Client: Which surface of the target does this minibinder cover? The target is a PemK/MazF family toxin from a type II toxin-antitoxin system of Rhodobacterales.

Target sequence: MSHAATDPVYPGDIVSFRFPYSEGMAPYARPCVVLDATEDELLLAYGTSSRERANVGFELRVNAEFAECGLDRASRFVLARRIRIARSDPRLETNASGTPVLGRLTEALRLRKADLFARIKASWPEEAARLEAERRGLHPRKGDRRRRAGAPYRI

Starting binder: NKEELAKRFREFLEEFLREAKEEGSEDGVELAEDFLESDEELGENMHDFFIELDFFFLEGDSEFLERIRKAKKELFEFFMKFLQ

Predicted complex (target, then binder):
């Protein structure tokens, strides 16, 4: 059942999420961009404030357009730093309206994101995936674990 | 114990900067300098640093990186105790 109080989260949205360290603890929320979404899960990329140095190839920079995206300052999203979470993950921090969504990327930024993501996957797929998989293994996978015995059975 | 945490963080950053210069790691130098120059709140600054340092480690596997990884673990443990 869809519920309006839990507004949907779509690719290209920016959400408030307590992104964990490699050690697993997650005490601080940061803006994260949604790279992919399914009915049950989100794939997020870590975001932080922009620094003045150019990022060549691995970060999506949001400069003058930050307010249009719902951000409070110039920012960058580190597309190689990804985490896959359940939509019900308690590390998603909601505002007074009950949504974790801070804003969303502009159309131009969505196109740059797709290009940067493809280049990262093409240039560093094995190393990035291996380290990311290791880090994902340290995080809670879901607040609601599906039982394997929930598969249909016959009499 | 905020002042002790800040001192340990600065000491880590200064050592990391020194080692990054010796290794010729321009990315490491920029990372260290960015966080040494930051005026953000200490806890949030350290949070961002640990996340970015994890990304920095994705780029290689060397004696330099292993030393930094070990030193990071010690600082991180102190930071986590402080947050309690």

Consultant: It covers strands and loops bearing the target's aromatic Phe19, Tyr21, Tyr28 and Tyr46, along with several arginines. All structures and outcomes here are computed, and none is confirmed by experiment.

Client: Suppose the binder takes glutamate 40 to serine, glutamate 41 to leucine and isoleucine 51 to tryptophan. What happens to binding?

Consultant: It is predicted to weaken greatly. Binder Ile51, on helix 3, rests against target Phe19, Tyr21 and Tyr46, while loop residue Glu40 pairs with target Arg73. Tryptophan may be too bulky, but the variant cannot be placed reliably.

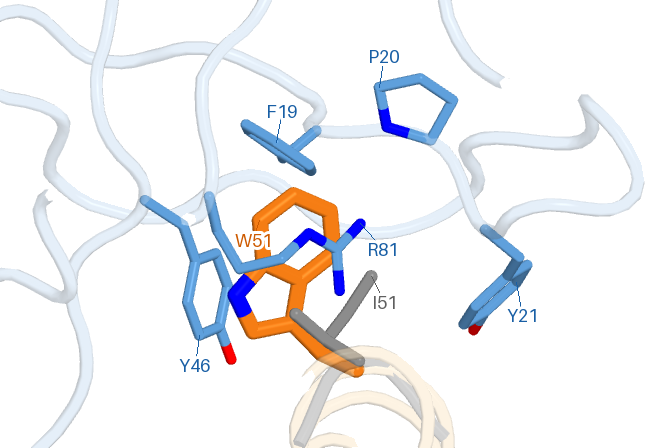
Isoleucine 51 to tryptophan, overlaid on the earlier pose near target Phe19, Tyr21 and Tyr46, with the old side chain gray, the new orange and target residues blue. In every panel, a dashed line is a polar contact in that particular model; the text follows the consensus of the predictions, so the two can differ.

Client: I'm thinking about glutamate 41 to valine, phenylalanine 50 to isoleucine and phenylalanine 76 to histidine. Worth it?

Consultant: Probably not; binding is predicted to fall. Binder positions 50 and 76 still touch target Tyr21, but 76 loses target Met25, and Val41 makes no lasting contact. No single edit can be blamed.

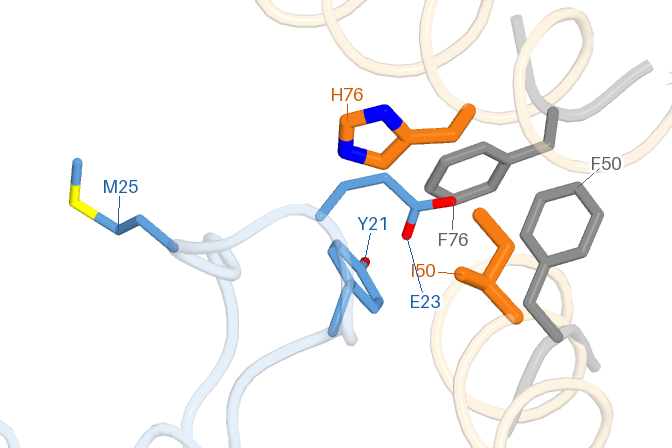
Phenylalanine 76 to histidine and phenylalanine 50 to isoleucine, with target Tyr21, Glu23 and Met25.

Client: Should isoleucine 51 to asparagine with lysine 72 to histidine count as a gain-of-binding design?

Consultant: No, it loses much of its predicted binding and has no dependable pose. Plausibly, polar asparagine suits the aromatic patch poorly, and histidine cannot replace binder Lys72's salt bridge to target Glu23.

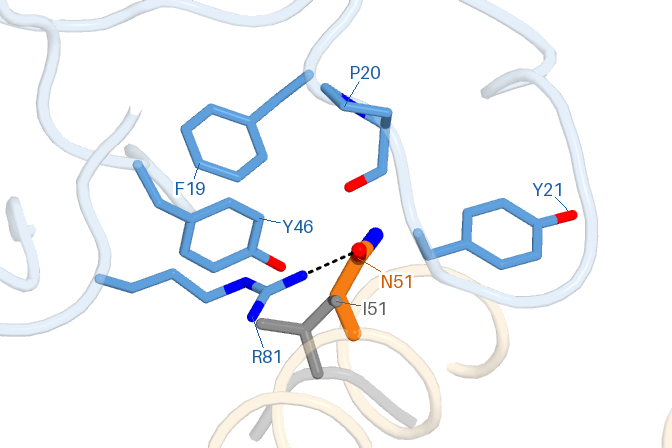
Isoleucine 51 to asparagine, with target Phe19, Tyr21 and Tyr46.

Client: Do aspartate 34 to threonine, isoleucine 51 to alanine and glutamate 59 to proline bring stronger binding?

Consultant: No, modelled binding weakens sharply, leaving the new contacts uncertain. Binder Asp34 originally leans on target Arg51. Alanine may underfill the aromatic patch, and proline may distort helix 3.

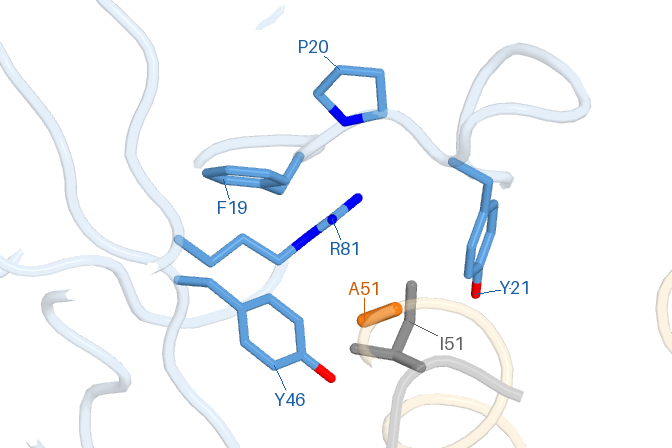
Isoleucine 51 to alanine, beside target Phe19, Tyr21 and Tyr46.

Client: I'm curious whether asparagine 45 to glutamine, isoleucine 51 to valine and aspartate 54 to serine hold the target more firmly.

Consultant: No, far less firmly in the prediction, with no trustworthy placement. Valine offers less nonpolar surface, and serine may forfeit binder Asp54's hydrogen bonds to target Ser22.

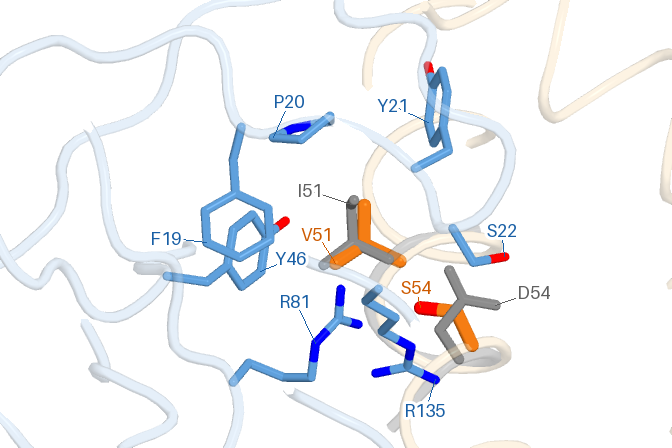
Isoleucine 51 to valine and aspartate 54 to serine, overlaid on the earlier pose near target Tyr21, Ser22 and Tyr46.

Client: Suppose we introduce histidine 47 to asparagine and phenylalanine 56 to leucine. What happens?

Consultant: Binding is expected to improve, and this becomes the incumbent, the design that further edits build on. Binder Asn47 keeps histidine's hydrogen bond to target Tyr21 and contact with Tyr28, but no longer presses against Tyr21 or Arg30. Leu56 makes no regular contact, while binder Glu52 and Phe79 settle against target Tyr46 and Pro27, respectively. Smaller side chains may ease the fit, though either edit could be responsible.

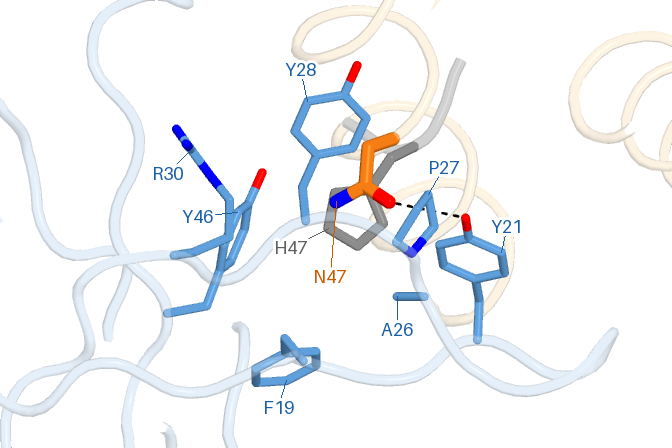
Histidine 47 to asparagine, with target Tyr21, Tyr28 and Arg30.

Client: Are aspartate 27 to glutamate, asparagine 45 to isoleucine and phenylalanine 78 to alanine worth making?

Consultant: Probably not; predicted binding drops. Isoleucine cannot keep binder Asn45's hydrogen bond to target Arg51, and Glu27 only grazes target Asn55. Binder Phe78 lies off the interface but may support helix 4.

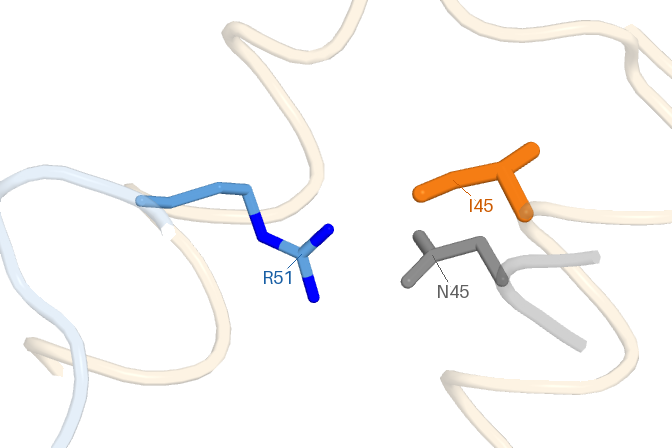
Asparagine 45 to isoleucine, with target Arg51.

Client: Should glutamate 30 to aspartate with phenylalanine 55 to tyrosine be considered a gain?

Consultant: No, computed binding is about the same, so the incumbent stays. Binder Asp30 meets target Arg53 more fully, and Tyr55 keeps target Arg81 while trading Phe19 for Ala80. Binder Asn45 loses its hydrogen bond, so gains and losses may cancel.

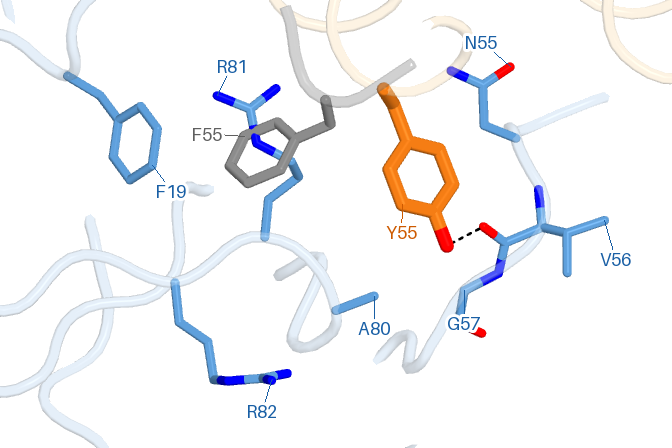
Phenylalanine 55 to tyrosine, with target Phe19, Ala80 and Arg81.

Client: Do asparagine 45 to leucine, glutamate 59 to tyrosine and leucine 83 to lysine strengthen binding over the incumbent?

Consultant: No, predicted binding weakens greatly, and no clear pose emerges. Leucine cannot reproduce asparagine's hydrogen bond to target Arg51, and lysine may suit binder Leu83's nonpolar seat on target Pro27 poorly.

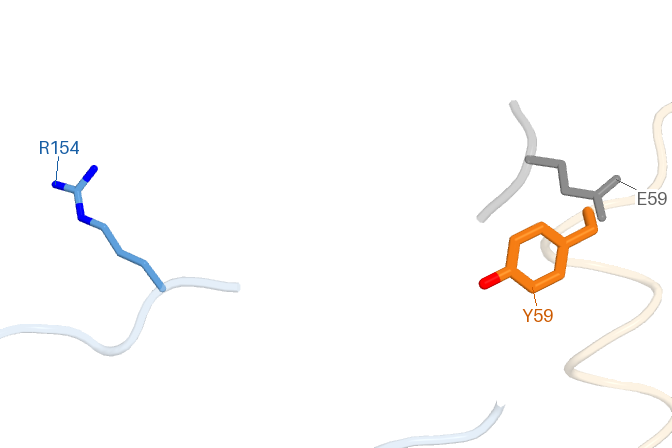
Glutamate 59 to tyrosine, with target Arg154.

Client: I wonder whether aspartate 48 to asparagine and glutamate 52 to phenylalanine leave the target more firmly bound.

Consultant: No, much less firmly as modelled, with the arrangement unresolved. In the incumbent, Asp48 forms a salt bridge with target Arg30, and Glu52 hydrogen bonds to target Tyr46. Removing both negative charges probably matches this arginine-rich surface badly.

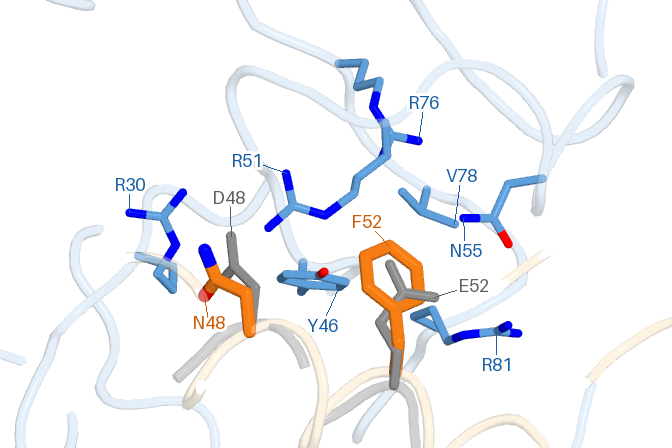
Glutamate 52 to phenylalanine and aspartate 48 to asparagine, overlaid on the earlier pose near target Arg30, Tyr46 and Arg76.

Client: Suppose we make aspartate 27 to glutamate, glutamate 41 to aspartate and phenylalanine 76 to histidine. What follows?

Consultant: Predicted binding improves greatly, and all three edits enter the incumbent. Like phenylalanine, binder His76 on helix 4 lies against target Tyr21 and Glu23, but it also hydrogen bonds to Tyr21, while binder Asn47 gives up that bond. Glu27 has no stable partner and Asp41 only brushes target Tyr28. The polar ring is a plausible cause, but is not isolated, and it also appears in an earlier losing design.

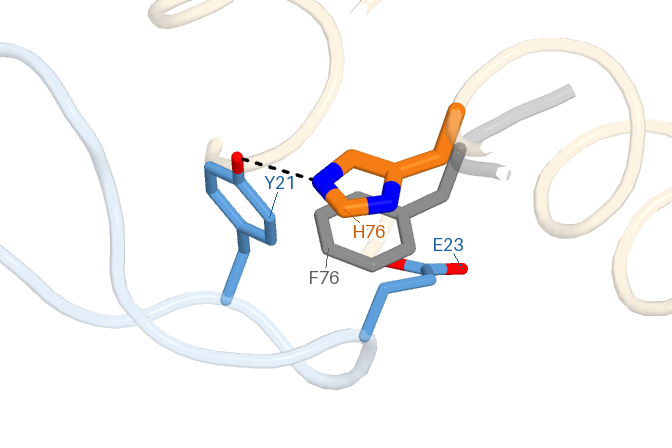
Phenylalanine 76 to histidine, with target Tyr21 and Glu23.

Client: I'm considering phenylalanine 57 to methionine and leucine 58 to alanine. Worthwhile?

Consultant: Probably not; binding is expected to fall. Neither helix 3 position consistently touches the target before or after, so contacts do not explain it.

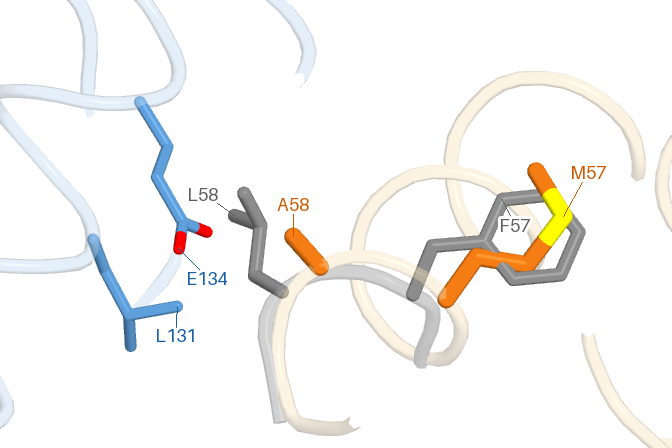
Leucine 58 to alanine and phenylalanine 57 to methionine, with the old binder overlaid on the new pose near target Leu131 and Glu134.

Client: Is serine 25 to aspartate with phenylalanine 78 to alanine a gain-of-binding design?

Consultant: No, it loses predicted binding. Neither position engages the target, so the effect may be indirect: binder Glu52 switches its hydrogen bond from target Tyr46 to Asn55.

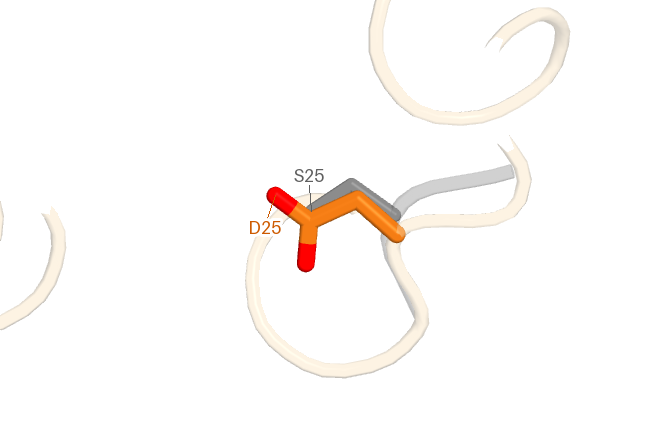
Serine 25 to aspartate, with no target residue close enough to draw.

Client: Do serine 25 to aspartate, phenylalanine 57 to methionine and phenylalanine 78 to alanine together bring stronger binding?

Consultant: No, computed binding weakens. The binder shifts, so that Asp25 forms a salt bridge with target Arg146 and Met57 skims that arginine and its neighbours. These added contacts do not account for the loss.

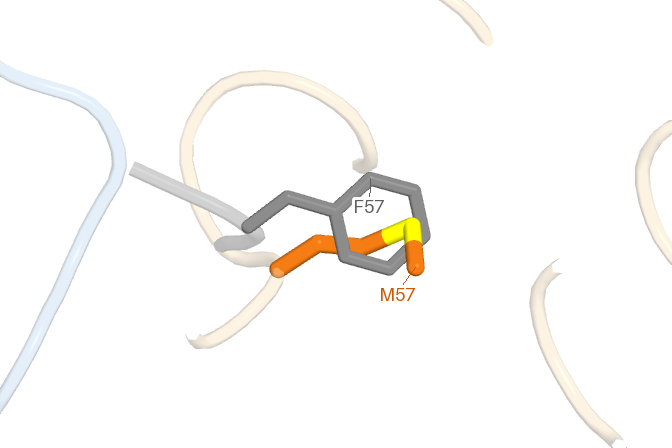
Phenylalanine 57 to methionine, with the old binder overlaid on the new pose and no target residue near enough to draw.

Client: Would glutamate 52 to aspartate, aspartate 54 to glutamate and glutamate 59 to tyrosine hold the target more firmly?

Consultant: No, far less firmly, by prediction. Binder Asp52 keeps the salt bridge to target Arg76 but loses Tyr46, perhaps for lack of reach. Glu54 retains its bonds to target Ser22 and Tyr59 gains target Tyr153, while binder Phe55 leaves target Phe19.

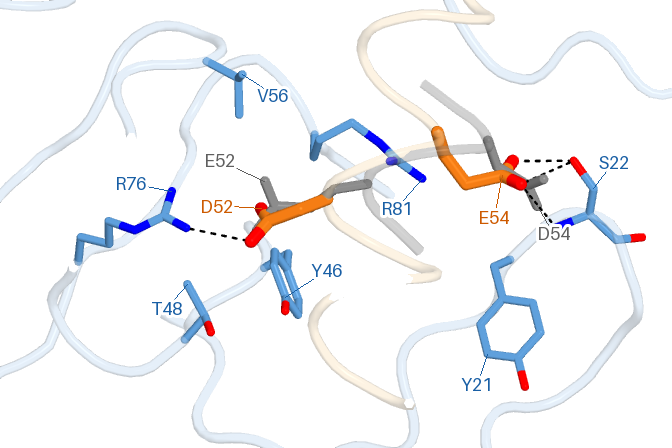
Glutamate 52 to aspartate and aspartate 54 to glutamate, with target Ser22, Tyr46 and Arg76.

Client: Suppose serine 38 to tryptophan and phenylalanine 50 to isoleucine go in. What happens?

Consultant: Binding is predicted to weaken sharply. Binder loop position 38 loses its faint touch on target Arg51, and binder Glu52 loses target Tyr46. Ile50 still meets target Tyr21, though a branched chain may fit it less well than a ring.

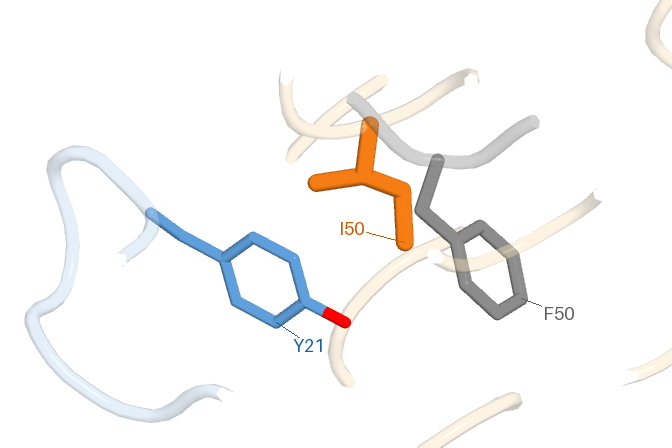
Phenylalanine 50 to isoleucine, with target Tyr21.

Client: How about isoleucine 51 to phenylalanine and phenylalanine 55 to methionine? Worth it?

Consultant: Probably not; a large fall is predicted. Binder Phe51 adds target Pro20 to its contacts, and Met55 trades target Phe19 for Val78. The binder moves and loses contacts with target Tyr28 and Arg30, suggesting that the larger ring may displace helix 3.

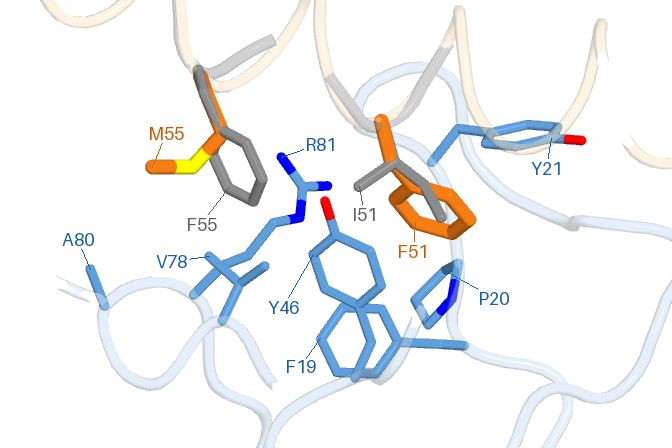
Isoleucine 51 to phenylalanine and phenylalanine 55 to methionine, with the old binder overlaid on the new pose near target Phe19, Tyr21 and Arg81.

Client: Which design is best overall?

Consultant: The one carrying aspartate 27 to glutamate, glutamate 41 to aspartate, histidine 47 to asparagine, phenylalanine 56 to leucine and phenylalanine 76 to histidine. It is predicted to bind far better than the start, with a confidently modelled interface.

Final binder: NKEELAKRFREFLEEFLREAKEEGSEEGVELAEDFLESDEDLGENMNDFFIELDFLFLEGDSEFLERIRKAKKELHEFFMKFLQ

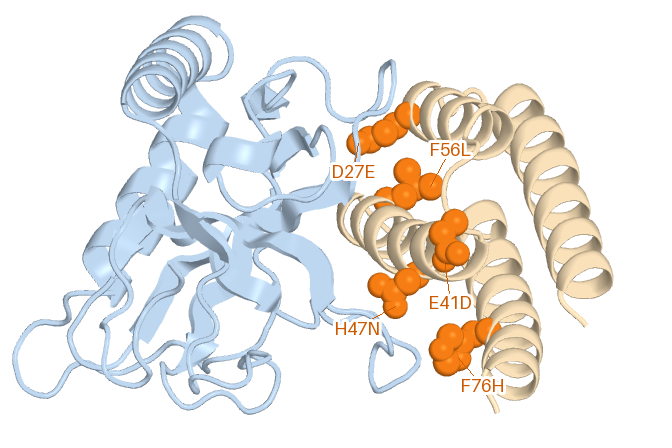
The final complex, with the target pale blue, the binder pale orange and side chains that differ from the start as orange spheres.

Client: So what does this target want from a binder?

Consultant: The predictions favor a nonpolar centre on helix 3: Ile51 against target Phe19, Tyr21 and Tyr46, flanked by rings at binder positions 50 and 55. Around it they favor acids, with binder Asp48 meeting target Arg30, Glu52 reaching target Tyr46 and Arg76, and Asp54 bonding to target Ser22. Binder Asn45, Asn47 and His76 hydrogen bond to target Arg51, the Tyr28 backbone and Tyr21, respectively, while nonpolar Phe79 and Leu83 cover target Pro27 and Tyr28.

They disfavor designs that resize binder Ile51 or make it polar, put isoleucine at 50, make 45 nonpolar, neutralize the central acids, shorten Glu52, or trim Phe57, Leu58 or Phe78 away from the interface. Because the edits come in groups, each single-position preference remains an inference.